The target is the VapC toxin family PIN domain ribonuclease from an unclassified member of the Elusimicrobiota.

Target sequence: MEIIFVDTSAMYAYFDKSDNEHAITISQIQEIQIPLVTTNYVIDETITLLARNLGTHLAYKIGTDLLNEYFAKIIRVSLDDEKNALEILHKYSDKKFSFTDCISFAIMEKMKIKSAFSFDEHFKQYGKFIIIP

Starting binder, a 75-residue minibinder: MLTKEEKEAIKAIKKIITEINKVIYKRMKEIFKDDDDDDYVSLSGNPEFPRLASAMHVLVDMYFALQDIEDEDEE

A model of the two together, with the target as the first chain:
Amino acid sequence: MEIIFVDTSAMYAYFDKSDNEHAITISQIQEIQIPLVTTNYVIDETITLLARNLGTHLAYKIGTDLLNEYFAKIIRVSLDDEKNALEILHKYSDKKFSFTDCISFAIMEKMKIKSAFSFDEHFKQYGKFIIIP
Amino acid sequence: MLTKEEKEAIKAIKKIITEINKVIYKRMKEIFKDDDDDDYVSLSGNPEFPRLASAMHVLVDMYFALQDIEDEDEE
């Protein structure tokens, strides 16, 4: 059994019907028979974007399901994970990774998660994971 | 170093986990149906969903534990 990490770009595209990647994301989720995981940093970013772009009522409905882990299991980021992510940010200073990206990379490496469901080019630029689609 | 019997037991457990996961995700996909809400397909309307999510979390934890055991044997 493999585990797939889902980032903000893919998670957001699932819930925003107007996103250019929405149709592909729905199709991919329905074909996936493998558990999805993410981090609390990705959840924070996703709910923030939903509230800003789609309004707080919809963000509350979706955020409730996300926090109940109905879409993906949430890996809670530790202080050690944050320190490791900060080292990644420093090591790749010539890339414009967000701290949330570095958290995702640190968590995926620590837990040996090989695949990410993402539309963010930073996941390809990091170059250590299989990127879906 | 794992014995042959221990390696076979880990393979069998991983196969069982994989088959259970297929059943869980098939049921979760059936719950992921379109509704009249144009903006969002709700997951919270089915009381079975918390139980399925809990089972998924257990499977993920077991998978990581078995992966750690295998990785240690290969080192």

Structures and outcomes alike were computed here, and no assay has tested any of them.

## Mutant 1: aspartate 38 to serine, methionine 56 to glutamine

With aspartate 38 to serine and methionine 56 to glutamine in place, the binder was predicted to bind the target about as before. The starting design was the template, and it had no settled placement on the target. Neither did the mutant, so no contacts could be compared. Residue 38 sat in the loop between the binder's two helices and lost a negative charge. Residue 56, in helix 2, went from greasy to polar. The template stayed as it was.

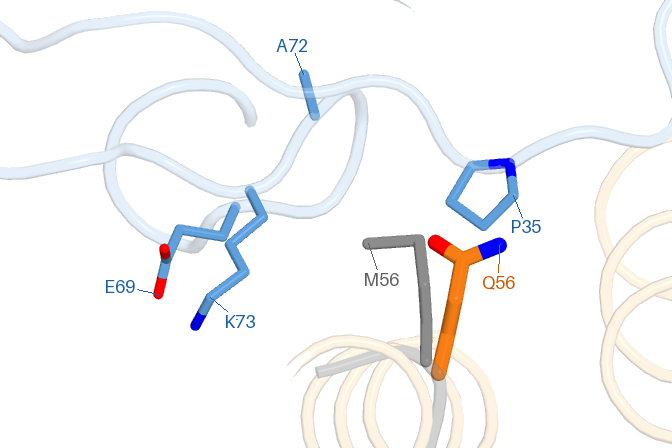
Methionine 56 to glutamine, with the old side chain in gray, the new one in orange and target residues Pro35, Glu69, Ala72 and Lys73 in blue. Only one of the repeated predictions is pictured each time, with dashes for its possible hydrogen bonds; only those that persist from model to model count as bonds in the text.

## Mutant 2: threonine 18 to isoleucine, phenylalanine 64 to isoleucine

Next came the binder carrying threonine 18 to isoleucine and phenylalanine 64 to isoleucine, which roughly matched the template in predicted binding. Residue 18, in helix 1, became more water-shy. Residue 64, in helix 2, gave up an aromatic ring for a smaller branched chain. Again neither version had a trustworthy pose, so the contacts could not say what either side chain did. The template was kept.

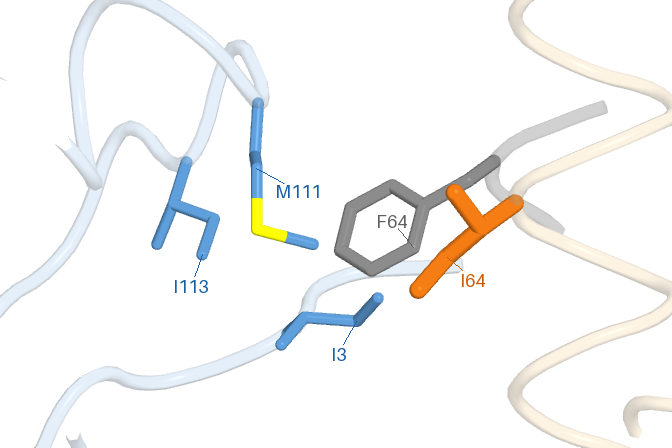
Phenylalanine 64 to isoleucine, shown with target residues Ile3, Met111 and Ile113.

## Mutant 3: leucine 43 to alanine, phenylalanine 64 to tyrosine

Leucine 43 to alanine and phenylalanine 64 to tyrosine seemed to leave the predicted affinity about the same. The first trimmed a greasy loop side chain to a stub. The second kept the ring in helix 2 and added a hydroxyl. With no reliable interface before or after, there was nothing to explain the result from, and the template again went forward unchanged.

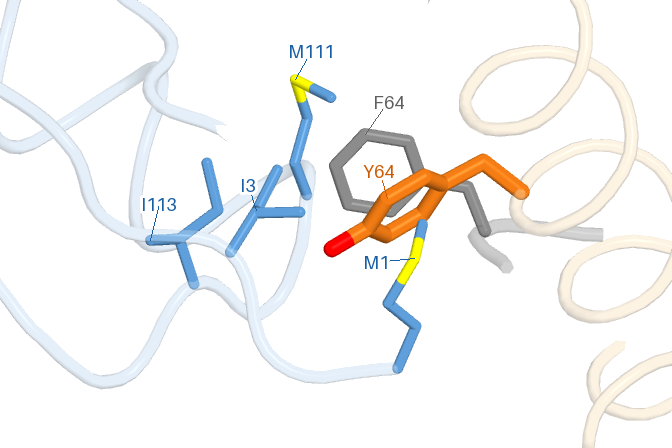
Phenylalanine 64 to tyrosine, shown with target residues Met1, Ile3, Met111 and Ile113.

## Mutant 4: lysine 33 to leucine, leucine 43 to phenylalanine

When lysine 33 to leucine and leucine 43 to phenylalanine were introduced into the template, predicted binding improved. Both residues sat in the loop, and both now had visible contacts. Leu33 lay against the target's Ile26, Ile29 and Gln30. Phe43 rested on Asp65, Tyr70 and Phe71, and its backbone hydrogen-bonded to Asp65. A likely reason is that greasy and aromatic side chains suited the nonpolar and aromatic residues there, though the two mutations were not separated. This mutant became the new template.

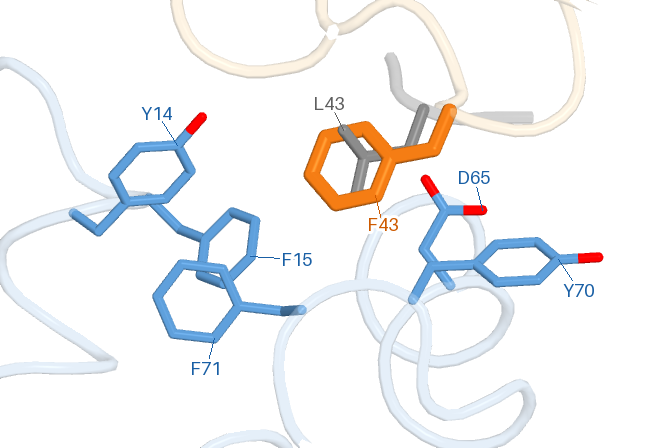
Leucine 43 to phenylalanine, shown with target residues Tyr14, Phe15, Asp65, Tyr70 and Phe71.

## Mutant 5: leucine 33 to glutamine, aspartate 38 to methionine

Carrying leucine 33 to glutamine and aspartate 38 to methionine, the binder was predicted to bind the target less readily. In the template, Leu33 covered the target's Ile26, Ile29 and Gln30, while Asp38 made only slight contact with Lys17. The mutant had no dependable pose, so its new contacts could not be read. Polar glutamine was probably a poorer match for the two isoleucines, but methionine 38 may have contributed too. The template was retained.

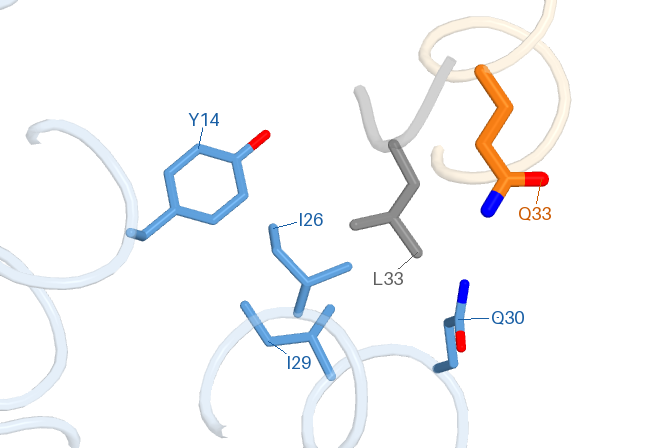
Leucine 33 to glutamine, with the variant laid onto the earlier design's pose, beside target residues Tyr14, Ile26, Ile29 and Gln30.

## Mutant 6: methionine 56 to aspartate, aspartate 71 to tyrosine

The binder with methionine 56 to aspartate and aspartate 71 to tyrosine underperformed the template in predicted binding. Both positions lay in helix 2. Met56 had rested on the target's Pro35, and Asp71 had formed a salt bridge with Lys112. No firm pose survived in the mutant. One plausible cause is charge: tyrosine could not replace the salt bridge, and aspartate put a negative charge where a greasy side chain had met a proline. Their shares could not be told apart, and the template stood.

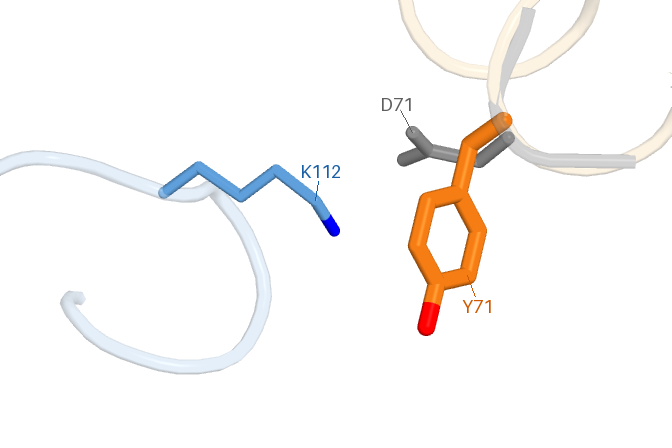
Aspartate 71 to tyrosine, shown with target residue Lys112.

## Mutant 7: phenylalanine 32 to tyrosine, valine 60 to alanine

Phenylalanine 32 to tyrosine and valine 60 to alanine seemed to diminish the predicted affinity. Phe32, in the loop, had leaned on the target's Tyr14 and Ile29, with a backbone hydrogen bond to Tyr14. Val60, in helix 2, had touched Pro35 and Lys73. The mutant's placement was too uncertain to show what replaced these contacts. Alanine's smaller side chain may have left less surface for Pro35 and Lys73, though the tyrosine could equally have mattered. The mutant was set aside.

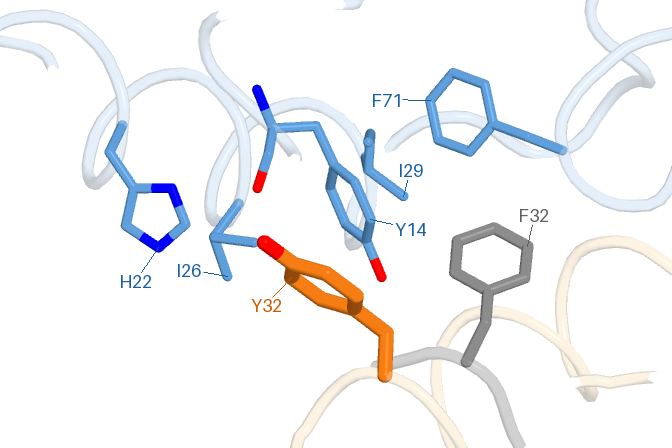
Phenylalanine 32 to tyrosine, with the variant laid onto the earlier design's pose, beside target residues Tyr14, His22, Ile26, Ile29 and Phe71.

## Mutant 8: methionine 56 to histidine, aspartate 61 to glutamine

When methionine 56 to histidine and aspartate 61 to glutamine were introduced into the template, predicted binding declined sharply. In helix 2, Asp61 had paired with the target's Lys73 in a salt bridge, and Met56 had lain against Pro35. The mutant again lacked a credible pose. Glutamine carries no charge, so losing the attraction to Lys73 may explain part of the drop, with histidine 56 as the other suspect. The template did not change.

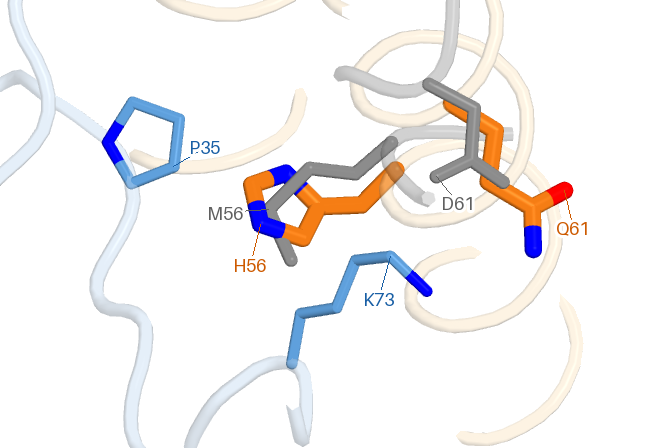
Methionine 56 to histidine and aspartate 61 to glutamine, shown with target residues Pro35 and Lys73.

## Mutant 9: methionine 56 to tyrosine, valine 60 to isoleucine

Given methionine 56 to tyrosine and valine 60 to isoleucine, the binder was expected to bind the target less readily. These helix 2 residues both touched the target's Pro35 in the template, and Val60 also reached Lys73. The mutant had no settled pose to compare. Both replacements were larger, so crowding beside Pro35 is a possible reason, though not one the contacts could confirm. The template was carried on as before.

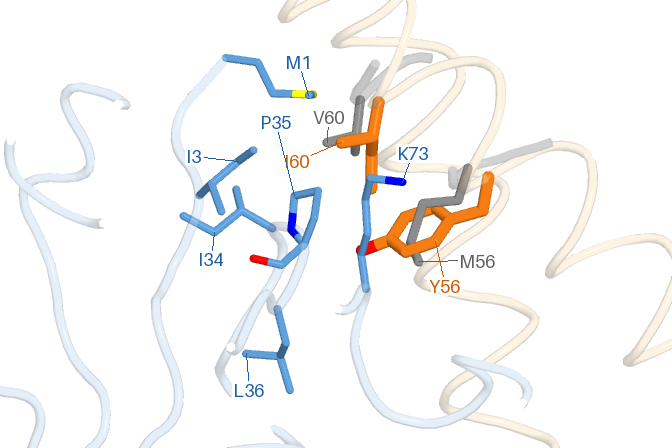
Valine 60 to isoleucine and methionine 56 to tyrosine, shown with target residues Met1, Ile3, Ile34, Pro35, Leu36 and Lys73.

## Mutant 10: tyrosine 25 to isoleucine, phenylalanine 49 to tyrosine

The binder carrying tyrosine 25 to isoleucine and phenylalanine 49 to tyrosine outperformed the template by a wide margin in predicted binding. In helix 1, Ile25 kept the target's Gln33, Ile34 and Pro35 but gave up Ile32. In helix 2, Tyr49 still rested on Tyr70 and gained a side-chain hydrogen bond to that residue's backbone. Elsewhere, Phe43 picked up Tyr14, Phe32 let go of it, and Lys29 shifted from Ile29 to Gln30. The added hydroxyl at 49 probably helped, but isoleucine 25 arrived with it. This mutant became the template.

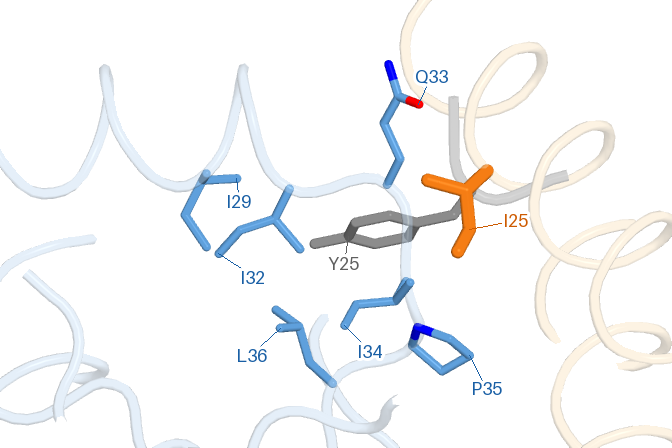
Tyrosine 25 to isoleucine, shown with target residues Ile29, Ile32, Gln33, Ile34, Pro35 and Leu36.

## Mutant 11: lysine 29 to arginine, phenylalanine 64 to tryptophan

Lysine 29 to arginine and phenylalanine 64 to tryptophan seemed to leave the predicted affinity about where it was. In helix 1, Lys29's side chain had hydrogen-bonded to the backbone of the target's Ile29, Gln30 and Ile32. Arg29 kept the bonds to Ile29 and Ile32, and its own backbone bonded to Gln30. In helix 2, Trp64 kept Ile3 and Met111, dropped Ile113 and added Val37, Lys73 and Ile75. Asn21, Ser44 and Gln67 each lost a contact. Both swaps preserved the essential character, positive charge and aromaticity, which may be why little changed. The template remained in place.

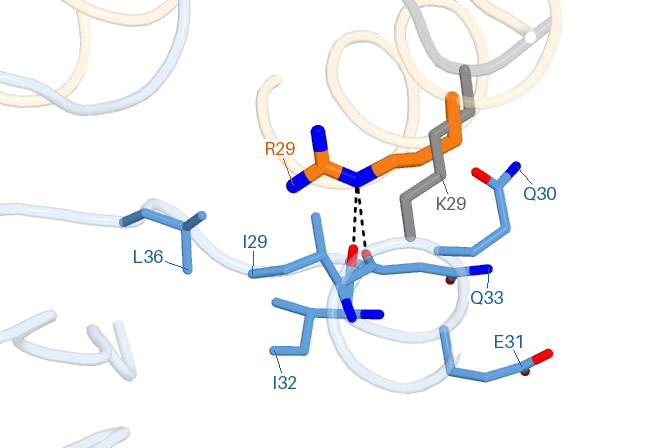
Lysine 29 to arginine, shown with target residues Ile29, Gln30, Glu31, Ile32, Gln33 and Leu36.

## Mutant 12: aspartate 36 to proline, valine 60 to tyrosine

When aspartate 36 to proline and valine 60 to tyrosine were introduced into the template, predicted binding fell steeply. Asp36, in the loop, had made a backbone hydrogen bond to the target's Lys17; Pro36 kept only a faint contact. In helix 2, Tyr60 held on to Ile3 and Lys73 and gained Met1 and Val37, but lost Pro35. Removing a negative charge beside a lysine may have hurt, though the bulky tyrosine was not ruled out. The template was left untouched.

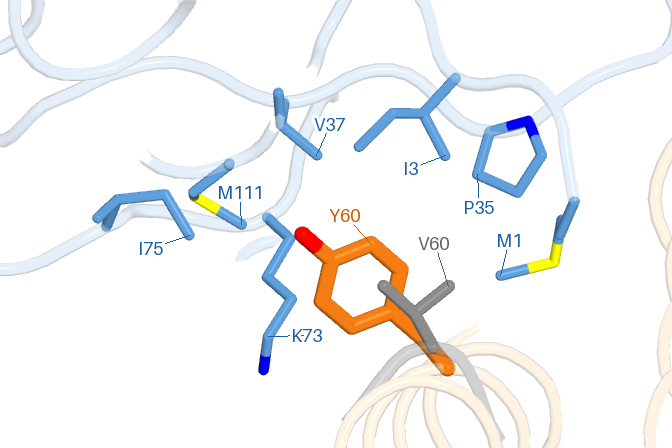
Valine 60 to tyrosine, shown with target residues Met1, Ile3, Pro35, Val37, Lys73, Ile75 and Met111.

## Mutant 13: threonine 18 to glycine, aspartate 38 to glycine

With threonine 18 to glycine and aspartate 38 to glycine, the binder was predicted to bind the target more readily. In helix 1, Gly18 nearly let go of the target's Met1, which the neighboring Ile17 now touched. In the loop, Gly38 gained a backbone hydrogen bond to Lys17, where Asp38 had made only slight contact, and Asp36 gained a hydrogen bond to His22. Glycine's small size may have let the loop sit closer, although the two glycines were never tested apart. This mutant became the template.

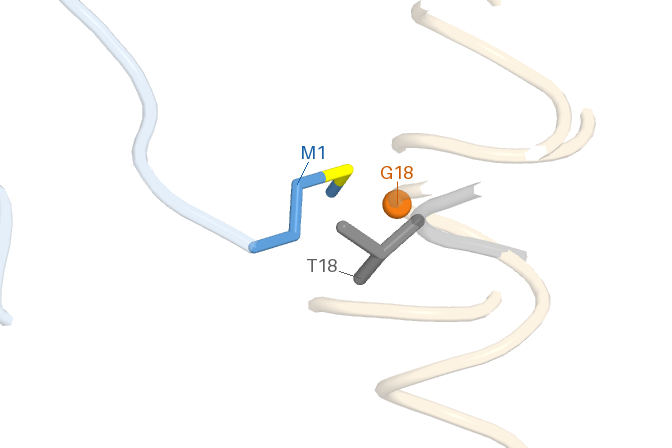
Threonine 18 to glycine, shown with target residue Met1.

## Mutant 14: tyrosine 40 to tryptophan, proline 50 to valine

The binder with tyrosine 40 to tryptophan and proline 50 to valine fell far short of the template in predicted binding. Tyr40, in the loop, had covered the target's Phe15, Leu58, Lys61, Ile62 and Asp65, and hydrogen-bonded to Asp65. Trp40 kept only Phe15 and Ile62. In helix 2, Val50 held the same contact with Tyr70 as Pro50. Asp36 also lost its bonds to Lys17 and His22. Tryptophan is larger and lacks tyrosine's hydroxyl, a likely part of the problem. The template was kept.

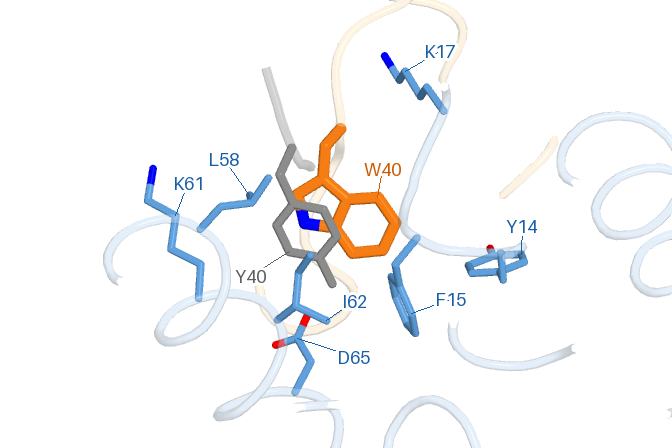
Tyrosine 40 to tryptophan, shown with target residues Tyr14, Phe15, Lys17, Leu58, Lys61, Ile62 and Asp65.

## Mutant 15: glycine 18 to glutamine, tyrosine 40 to asparagine

Glycine 18 to glutamine and tyrosine 40 to asparagine seemed to diminish the predicted affinity greatly. Asn40 lost every contact Tyr40 had made and only grazed the target's Tyr14, Lys17 and Ile26. In helix 1, Gln18 gained contact with Met1, as did Val60, while Asn21 lost it. Asp36 again lost Lys17 and His22. Asparagine has no aromatic ring to cover that surface, which probably counted, though glutamine 18 changed alongside it. The template held its place.

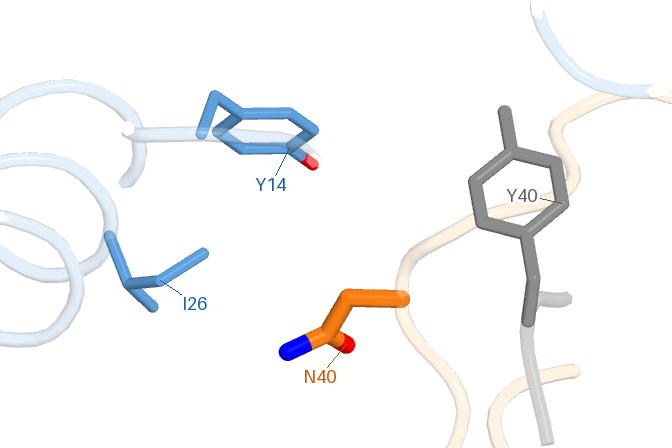
Tyrosine 40 to asparagine, with the old binder laid onto the new pose, beside target residues Tyr14 and Ile26.

## Mutant 16: isoleucine 17 to leucine, proline 50 to valine

When isoleucine 17 to leucine and proline 50 to valine were introduced into the template, predicted binding dropped by a large amount. In helix 1, Leu17 made only a trace of the contact Ile17 had with the target's Met1. Val50 still rested on Tyr70, as Pro50 had. Such small differences did not account for so large a fall, and the contacts offered no better explanation. The template went forward as it was.

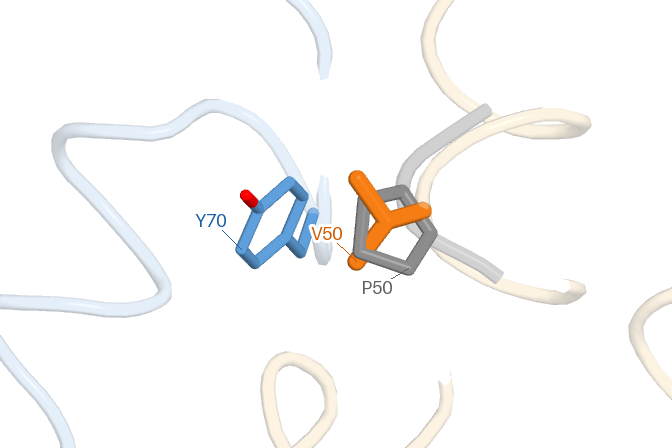
Proline 50 to valine, shown with target residue Tyr70.

## Mutant 17: isoleucine 16 to glutamate, histidine 57 to valine

Altered by isoleucine 16 to glutamate and histidine 57 to valine, the binder was predicted to bind the target much as before. Residue 16, in helix 1, had no steady contact with the target in either version. In helix 2, His57's side chain had hydrogen-bonded to the backbone of Glu69. Val57 could not, yet it still lay against Glu69 and Lys73. Ala53 gained Tyr70 while Ser44 lost it, and Asp61 touched Lys73 more closely. The retained packing may have offset the lost bond. The template did not move.

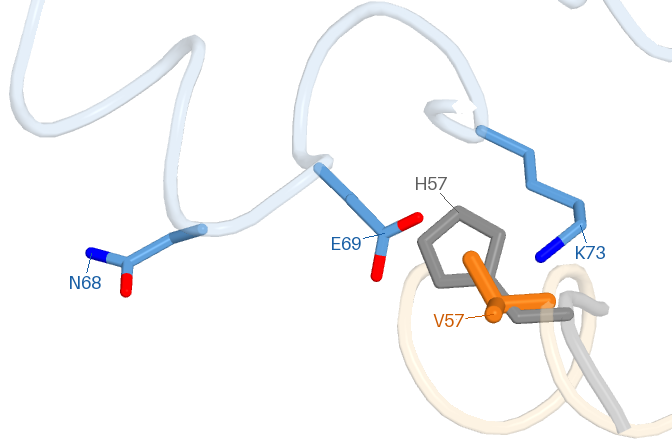
Histidine 57 to valine, shown with target residues Asn68, Glu69 and Lys73.

## Mutant 18: serine 42 to proline, proline 50 to valine

The binder carrying serine 42 to proline and proline 50 to valine underperformed the template in predicted binding. In the loop, Ser42 had hydrogen-bonded to the target's Asp65; Pro42 scarcely met it. Ser44 gained a backbone hydrogen bond to Asp65, but Asp36 lost His22. Val50 kept its contact with Tyr70. Proline's side chain has no hydroxyl to offer Asp65, a reasonable partial explanation, with valine 50 still in question. The template was retained.

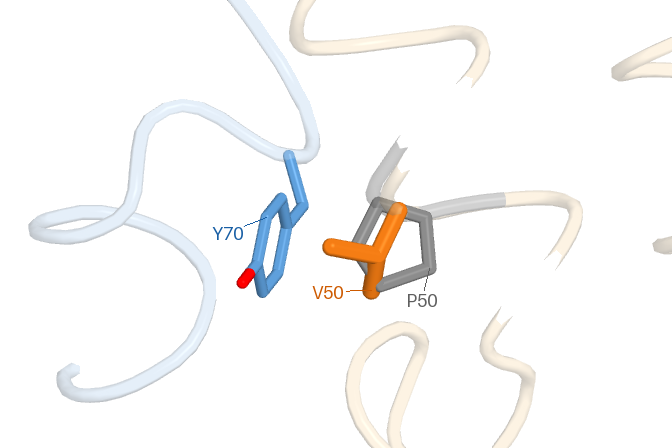
Proline 50 to valine in the mutant that also carried serine 42 to proline, shown with target residue Tyr70.

## Mutant 19: tyrosine 40 to tryptophan, serine 42 to proline

Tyrosine 40 to tryptophan and serine 42 to proline seemed to diminish the predicted affinity severely. Trp40 kept the target's Phe15, Ile62 and Asp65 but lost Leu58, Lys61 and the hydrogen bond to Asp65. Pro42 again had little hold on Asp65. Asp36 lost both Lys17 and His22, while Leu33 gained Gln30 and Asp39 gained a salt bridge with Lys17. Both mutations removed a hydroxyl facing Asp65, which may be why the new contacts did not compensate. The template stayed.

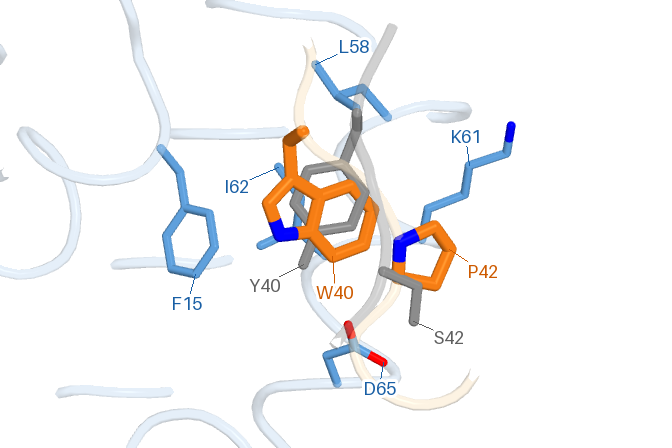
Tyrosine 40 to tryptophan and serine 42 to proline, shown with target residues Phe15, Leu58, Lys61, Ile62 and Asp65.

## The final binder

The best design overall was the mutant with glycines at 18 and 38, built on the two earlier improvements. It was predicted to bind far better than the starting design, with a confident computed interface. Whether it binds in reality is unknown.

Final binder: MLTKEEKEAIKAIKKIIGEINKVIIKRMKEIFLDDDDGDYVSFSGNPEYPRLASAMHVLVDMYFALQDIEDEDEE

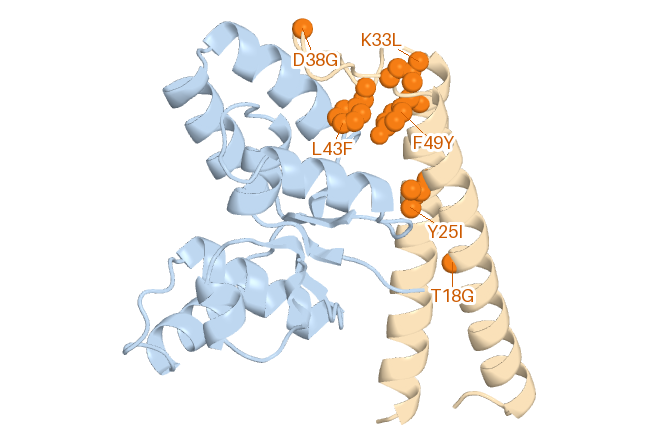
The whole final complex, with the target in pale blue, the binder in pale orange and the side chains that differ from the start as orange spheres.

## What this target wants from a binder

The predictions favored a loop that met the target's Asp65 with both hydroxyls and aromatic surface. Tyr40 was the clearest case: tryptophan twice and asparagine once, each with a different partner mutation, all came out far worse. Ser42 was best left alone, since proline lost its bond in both trials. Phe43 suited the aromatic patch of Tyr14, Phe15, Tyr70 and Phe71, although it arrived together with Leu33, whose own contacts came and went.

Near the target's Lys17, the predictions favored Asp36 and a small Gly38. Farther along, Asp61 faced Lys73 and Asp71 faced Lys112. Replacing either acid with an uncharged residue accompanied a loss, but always with a change at Met56 too, so keeping the negative charges is a sensible default and not a proven rule.

Around Pro35, the predictions favored modest, greasy side chains: Ile25 from helix 1, and Met56 and Val60 from helix 2. Once there was an interface to disturb, aspartate, histidine and tyrosine at 56 all lost ground, as did alanine, isoleucine and tyrosine at 60, though never as single changes. Tyr49 appeared useful against Tyr70. Pro50 was worth keeping, since valine featured in three losing mutants, even though its contact never changed.

Some positions looked forgiving. Arginine served about as well as lysine at 29, tryptophan as well as phenylalanine at 64, and valine as well as histidine at 57, while residue 16 had no steady contact to lose. The predictions, then, advised against stripping hydroxyls from the loop facing Asp65, removing acids opposite lysines, or placing charge or extra bulk beside Pro35.